The target is the OCT domain of the GTPase Obg from Mesoplasma florum.

Target sequence: RLEEDEEDIQIINKGNGRWEVAGDTIYKIYQKFPITTDDNLLLFNEKLKKSGVYDMLRERGVGAGDIVKVFEYELEWMD

Starting nanobody: DVQLQASGGGSVQAGGSLRLSCVASQNLDRFLQLGWYRQVPGSQRERVALITGGFLIYAGSVEGRFTISRDNAKNSIYLQMNNLKPEDSAVYYCRANSDDSYWGQGTQVTVSS

Backbone model:
Amino acid sequence: RLEEDEEDIQIINKGNGRWEVAGDTIYKIYQKFPITTDDNLLLFNEKLKKSGVYDMLRERGVGAGDIVKVFEYELEWMD
Amino acid sequence: DVQLQASGGGSVQAGGSLRLSCVASQNLDRFLQLGWYRQVPGSQRERVALITGGFLIYAGSVEGRFTISRDNAKNSIYLQMNNLKPEDSAVYYCRANSDDSYWGQGTQVTVSS
Repeated sequence: RLEEDEEDIQIINKGNGRWEVAGDTIYKIYQKFPITTDDNLLLFNEKLKKSGVYDMLRERGVGAGDIVKVFEYELEWMD
Repeated sequence: DVQLQASGGGSVQAGGSLRLSCVASQNLDRFLQLGWYRQVPGSQRERVALITGGFLIYAGSVEGRFTISRDNAKNSIYLQMNNLKPEDSAVYYCRANSDDSYWGQGTQVTVSS
């Protein structure tokens, strides 16, 4: 049995206000909550927050207006 | 109970601008999502712009032309619409969403060519 934890999160600073979020933990959230409805997007965002992604982005200096890419979605950080 | 009052719609020539406002009867911080949607008769209501979990998301057809914003002090959500096109004509609805979902009454936007 494999033991999974939140450490499979990758945050890549692409420069010029662009970031990428990836990793097995993020992929598993995406699989469970396909972003086809806004209610699913709400659940996706809540799980993304619980995984620590927001805190990791803040620690690395994300700013308002930066673009954070999660798979095919580009999300604008608003603070 | 939460009430949302949408306003700012109207008629405008293509290339023009409009600013929609939506005033909530409660503080916006209680909601996890705040957004604008639009509906053309005979079609399903579609997302235009969304504030969700600290992120902003726009429909591809409006990206670069529309901007969603909020003013917590006024319990208000805004949609600034620039470079309007005839295909933007629709009834626009604001939404505040968390455990329960609340919708504004809609405001008509009509863009003539």

Every structure and binding outcome here is a prediction drawn from a modelled interface, not a measurement.

## Variant 1: L50H

Leu50, in the binder's CDR2, rests against Asp38 on a target helix. With histidine in its place, predicted binding is weaker, and the starting design remains the reference. The variant cannot be placed reliably on the target, so I can only suggest that a rigid, polar ring fits here less well than leucine.

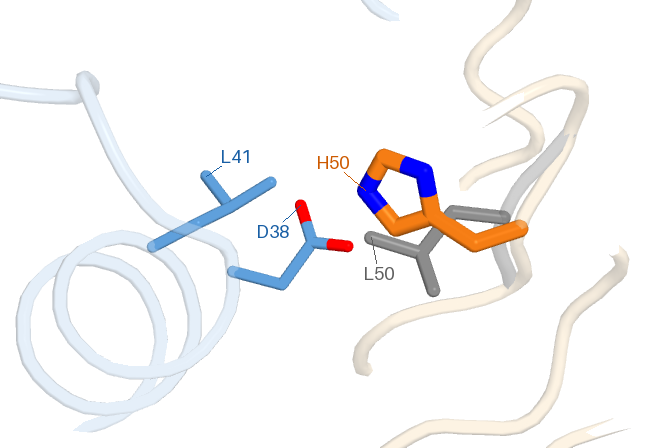
L50H laid onto the reference pose near target Asp38 and Leu41, with the old side chain gray, the new one orange and target residues blue. Throughout, dashed lines are the polar contacts of just the one model drawn; some don't hold up in repeat predictions, and the text doesn't count them.

## Variant 2: L50P/T52Q/F55Y

These replacements all fall in CDR2. Leu50 touches target Asp38, Thr52 contacts target Leu41 and hydrogen-bonds to Asn45, and Phe55 lies among target Tyr54, Val68, Leu75 and Trp77. The calculation disfavors the combination. No dependable pose emerges; proline might distort the backbone, or the tyrosine hydroxyl might suit its greasy surroundings poorly, but the effects cannot be separated.

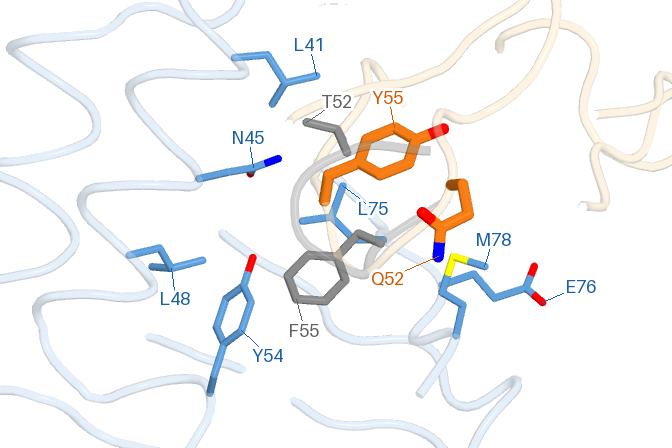
F55Y and T52Q laid onto the reference pose, with target residues including Leu41, Asn45, Tyr54 and Leu75.

## Variant 3: T52N

Here the binder's Thr52, which bonds to target Asn45 through both backbone and side chain, changes alone. Predicted binding is about the same, so threonine stays. Asn52 still touches target Leu41 and Asn45, but trades the Asn45 hydrogen bonds for one to the Leu41 backbone. A backbone bond to target Tyr54 also shifts from binder Gly53 to Gly54. The gains and losses seem to cancel.

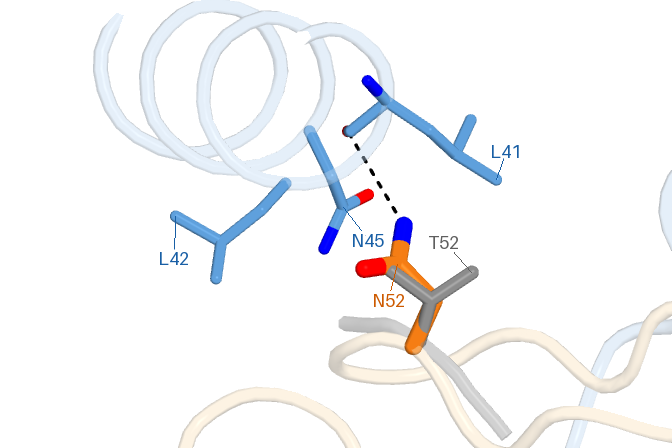
T52N beside target Leu41, Leu42 and Asn45.

## Variant 4: N97R/S98G/D99S

In the binder's CDR3, Asn97 hydrogen-bonds to target Asp39, Ser98 grazes target Leu42, and Asp99 has no lasting partner. This variant comes out behind in the prediction, and its placement is uncertain. Extra positive charge might seem to suit an acidic patch, but arginine may be too long, or glycine may loosen the loop.

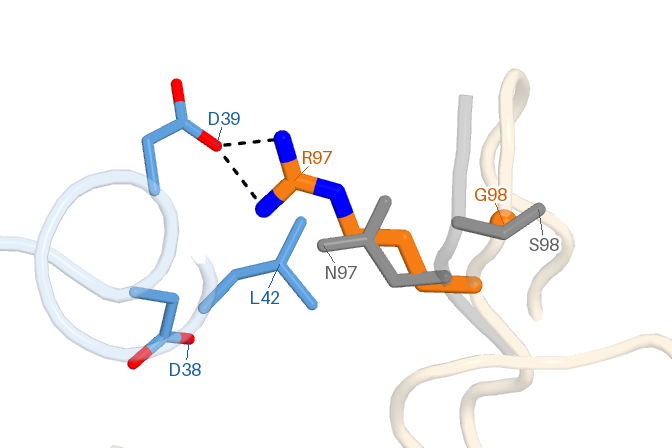
N97R and S98G near target Asp38, Asp39 and Leu42.

## Variant 5: Q33M/G54F/Y58F

Gln33 in CDR1 touches target Asp38 and Leu42 and hydrogen-bonds to the Asp38 backbone. In CDR2, Gly54 pairs backbone to backbone with target Met78, while Tyr58 only brushes target Glu76. The predicted effect of replacing them is negative. Without a trustworthy pose the cause is open, although methionine cannot reproduce the glutamine's hydrogen bond and phenylalanine needs far more room than glycine.

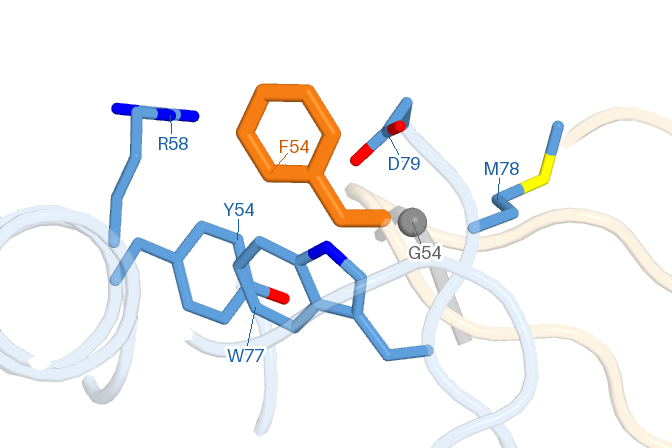
G54F with target Tyr54, Arg58, Trp77, Met78 and Asp79.

## Variant 6: T52D/Y58H/S98G

The binder's Thr52 sits against target Leu41 and Asn45, whereas its Tyr58 and Ser98 just reach target Glu76 and Leu42. The modelled interface improves, and all three replacements enter the reference.

Asp52 keeps a side-chain hydrogen bond to target Asn45 and adds one to the Leu42 backbone, though its own backbone bond to Asn45 is gone. The bond to target Tyr54 again moves from binder Gly53 to Gly54. Because the binder's His58 and Gly98 remain peripheral, aspartate is the likeliest contributor, but this variant does not isolate it.

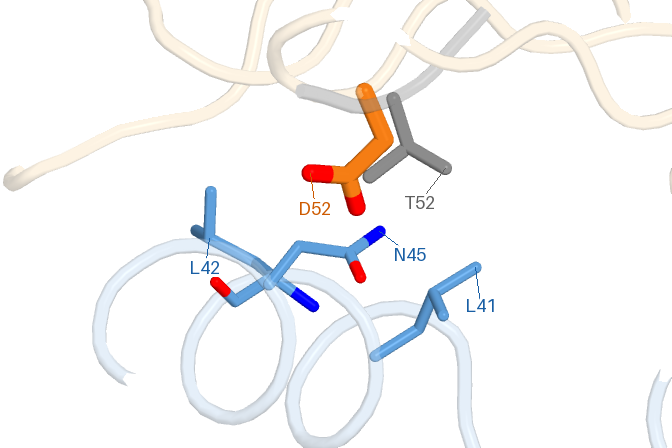
T52D alongside target Leu41, Leu42 and Asn45.

## Variant 7: N97S

In the new reference, binder Asn97 hydrogen-bonds to target Asp39 and also leans on Leu42. Serine is disfavored by the calculation. Its contacts cannot be read with confidence, but a shorter side chain may be unable to reach both partners.

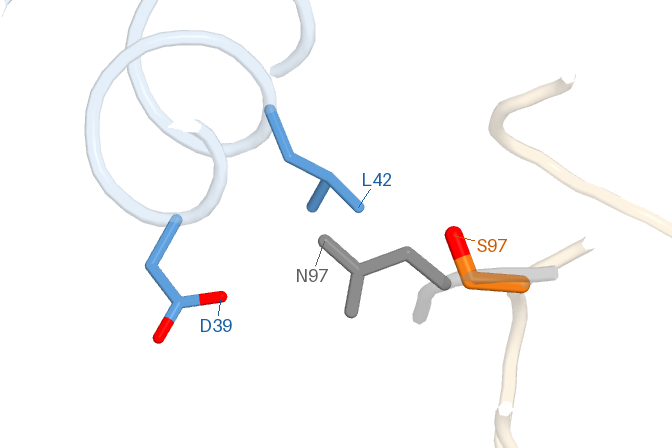
N97S with target Asp39 and Leu42.

## Variant 8: F55L

The binder's Phe55 now contacts target Asn45, Leu48, Tyr54, Val68, Leu75 and Trp77, a largely hydrophobic site where helices meet strands. Predicted binding is much weaker with leucine, and the model finds no convincing pose. Hydrophobicity alone is apparently insufficient; the site probably needs the volume and flat face of the ring.

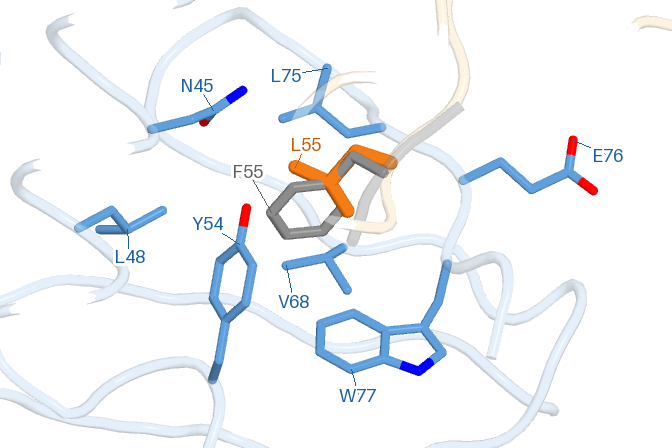
F55L among target residues including Leu48, Tyr54, Val68, Leu75 and Trp77.

## Variant 9: N97R

Arginine replaces binder Asn97, the partner of target Asp39 and Leu42, this time with no accompanying change. The variant falls far behind in the prediction. Its pose is unresolved, so there is no evidence of a salt bridge to Asp39. Since shorter serine also loses, the position seems to depend on the reach and shape of asparagine more than on complementary charge.

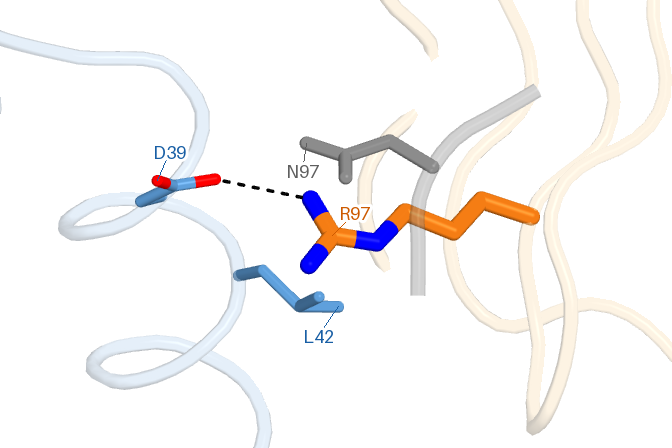
N97R next to target Asp39 and Leu42.

## Variant 10: G53V/F55N/L56Y

Within CDR2, Gly53 skims target Tyr54 and Phe55 fills the hydrophobic site. Neighboring Leu56 lies against target Glu76 and Met78, pairing its backbone with that of Glu76. The modelled interface deteriorates sharply, leaving no reliable geometry. A small polar amide in place of the phenyl ring could be enough to explain this, given F55L, though the other replacements may contribute.

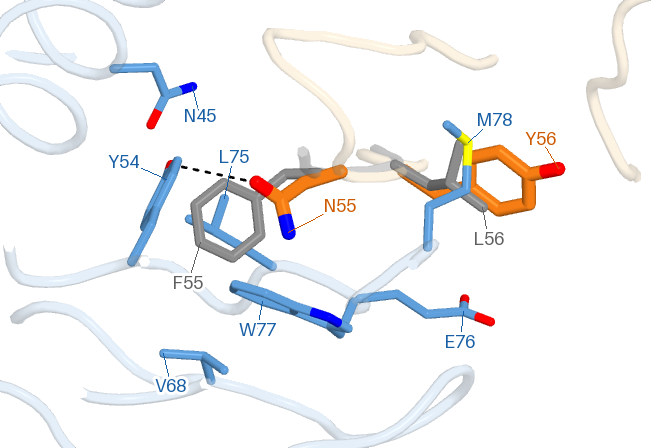
F55N and L56Y with target residues including Tyr54, Leu75, Glu76, Trp77 and Met78.

## Variant 11: L50K/G54A/F55S

Binder Leu50 touches target Asp38, the binder's Gly54 backbone bonds to target Tyr54 and Met78, and its Phe55 occupies the hydrophobic site. The calculation strongly disfavors this set and does not settle on a pose. Loss of the ring is again my main suspect, so little can be concluded about lysine or alanine individually.

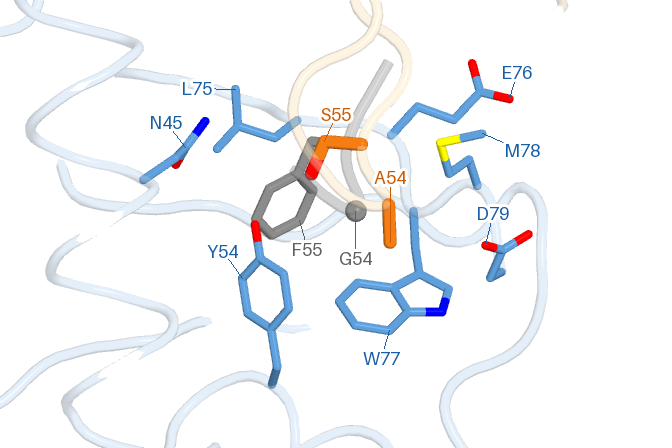
F55S and G54A laid onto the reference pose, with target residues including Tyr54, Leu75, Trp77 and Met78.

## Variant 12: G54S

Having no side chain, the binder's Gly54 holds target Tyr54 and Met78 through its backbone alone. With serine, predicted binding is much stronger, and G54S joins the reference.

Ser54 preserves those backbone bonds, nestles against target Tyr54 and Trp77, and hydrogen-bonds to target Arg58 and Asp79. The backbone of binder Asp52 also gains a bond to target Asn45. A small hydroxyl-bearing side chain appears to fill unused space and reach polar partners without upsetting the backbone pairing.

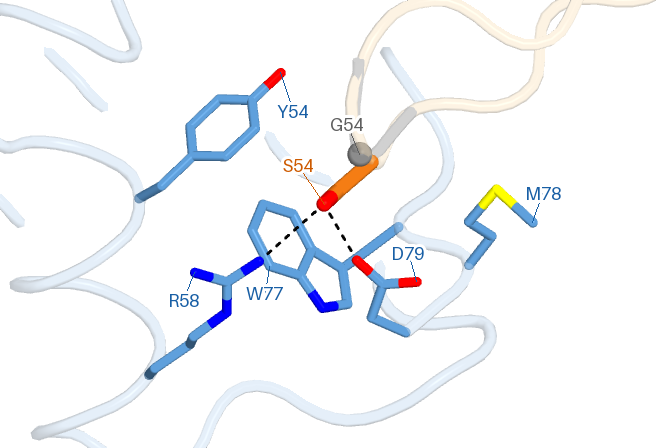
G54S amid target Tyr54, Arg58, Trp77, Met78 and Asp79.

## Variant 13: L32H/L50I/I57L

Leu32 in CDR1 covers target Leu42, Asn45 and Glu46. In CDR2, Leu50 meets target Asp38, and Ile57 meets target Leu41 and Leu75. The predicted effect is strongly negative.

His32 retains only Leu42, Ile50 makes just glancing contact with Asp38 and Leu41, and Leu57 keeps the old partners. Binder Asp52 loses its backbone bond to target Asn45. Thinner packing along the helix probably outweighs the relief of a like-charge approach between binder Asp99 and target Glu46.

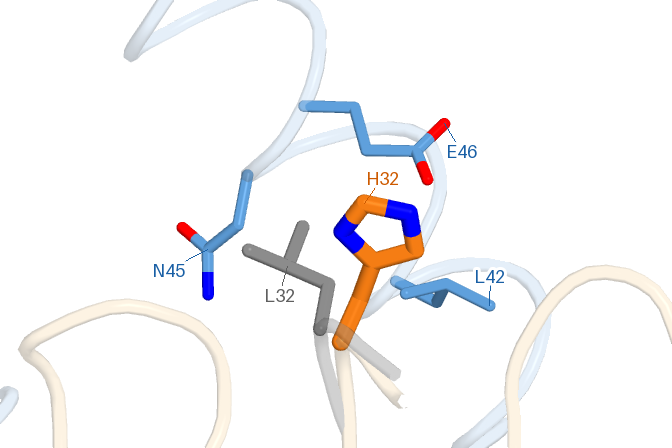
L32H facing target Leu42, Asn45 and Glu46.

## Variant 14: L32F

The binder's Leu32, lying across target Leu42, Asn45 and Glu46, now changes alone. Phenylalanine comes out ahead in the prediction and is carried forward.

Phe32 touches the same residues, so the contacts do not fully explain the gain; a broad nonpolar ring may simply cover the helix better. Binder Asp99 is no longer close to target Glu46, and binder Asp52 loses its backbone bond to Asn45, but both shifts also occur in the disfavored variant 13.

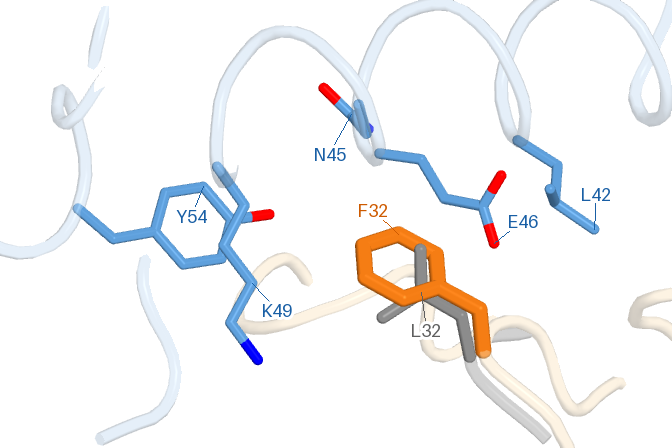
L32F with target Leu42, Asn45, Glu46, Lys49 and Tyr54.

## Variant 15: F55L

With Ser54 and Phe32 in the binder, leucine again replaces Phe55, which touches target Asn45, Tyr54, Val68, Leu75 and Trp77. Predicted binding is far weaker, and once more no pose is secure. The gains elsewhere apparently cannot make up for the missing ring.

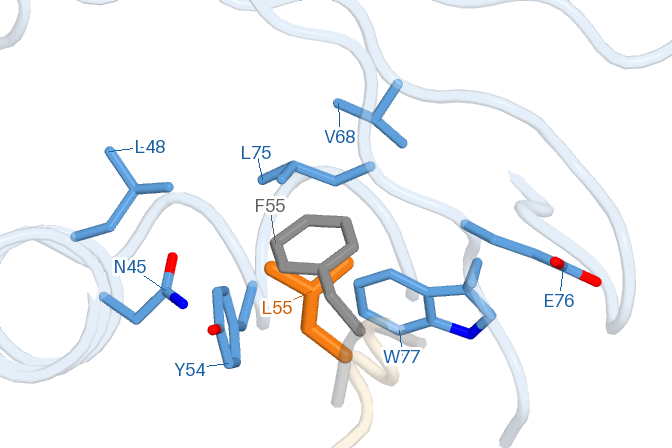
F55L near target residues including Asn45, Tyr54, Val68, Leu75 and Trp77.

## Variant 16: F32L/G53Y/L56M

Binder Phe32 covers target Leu42, Asn45 and Glu46. In CDR2, Gly53 lightly brushes target Tyr54 and Met78, and Leu56 lies along target Glu76 and Met78. The modelled interface deteriorates greatly.

Tyr53 spreads over target Leu42, Asn45, Glu46, Lys49 and Tyr54, while Leu32 hardly reaches Leu42 and Met56 preserves the old contacts. Binder Ser54 loses its backbone bond to target Tyr54, and target Leu42 gains contact with binder Asp52 but loses Asn97. The tyrosine may be crowding its neighbors out, although undoing L32F probably costs something too.

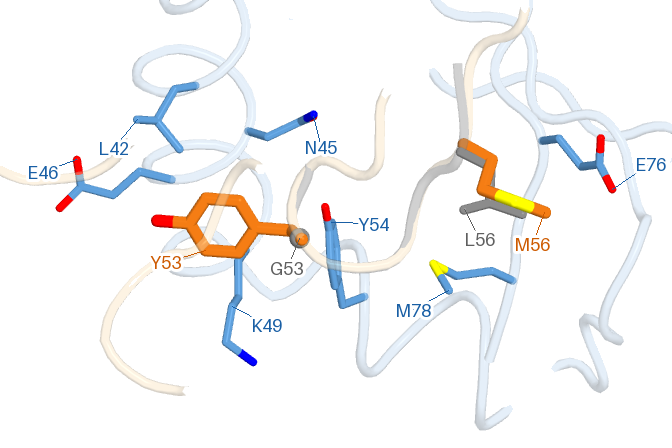
G53Y and L56M with target Leu42, Asn45, Glu46, Lys49, Tyr54, Glu76 and Met78.

## Variant 17: D52N

The binder's Asp52 touches target Leu41 and Asn45 and hydrogen-bonds to Asn45 and the Leu42 backbone. Its neutral counterpart is heavily disfavored by the calculation.

Asn52 bonds to the Leu41 backbone instead, as in variant 3, and binder Phe55 loses contact with target Asn45. The two side chains are nearly the same size, so the carboxylate's charge or its pattern of hydrogen-bond acceptors probably matters. That supports a role for T52D in variant 6.

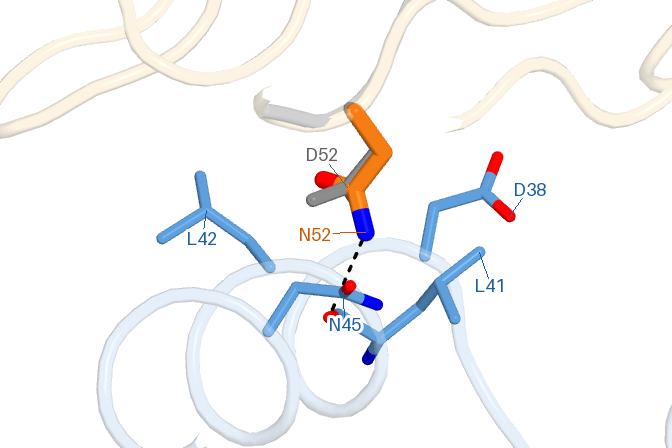
D52N beside target Asp38, Leu41, Leu42 and Asn45.

## What the predictions favor

The best design is variant 14, which carries L32F/T52D/G54S/Y58H/S98G. Its interface is modelled with confidence, and its predicted binding is much stronger than that of the starting nanobody.

Final sequence: DVQLQASGGGSVQAGGSLRLSCVASQNLDRFFQLGWYRQVPGSQRERVALIDGSFLIHAGSVEGRFTISRDNAKNSIYLQMNNLKPEDSAVYYCRANGDDSYWGQGTQVTVSS

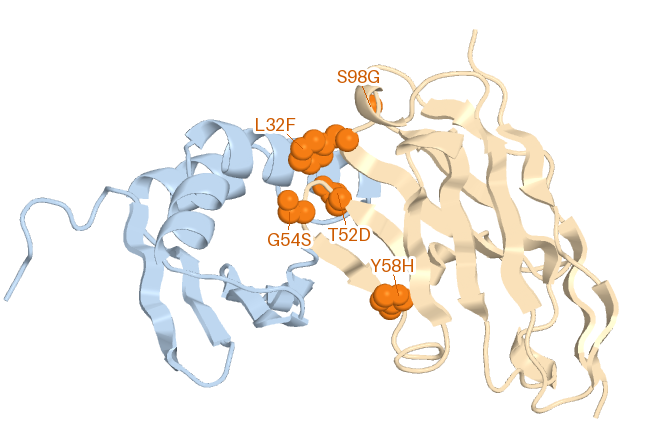
The whole final complex, with the target pale blue, the binder pale orange and side chains that differ from the start as orange spheres.

The predictions favor a binder whose CDR2 bridges the target's helices and strands. They call for phenylalanine at binder position 55 in the hydrophobic site, aspartate at 52 against the helix bearing Asn45, and a small polar serine at 54 reaching target Arg58 and Asp79. The backbones of binder residues 54 and 56 pair with target Met78 and Glu76.

Along the helix, the calculation prefers phenylalanine at binder position 32 and asparagine at 97, and no variant replacing Leu50 comes out ahead. Binder Gln33, Tyr37 and Arg47 engage target Asp38, and binder Arg95 forms a salt bridge with target Asp39, though none is tested alone. The binder's His58 and Gly98 have no demonstrated benefit of their own.

The predictions argue against smaller, nonaromatic residues at binder position 55, asparagine in place of Asp52, and serine or arginine at 97. Bulky side chains at 53 and 54 also look unfavorable, but that evidence comes only from combined replacements.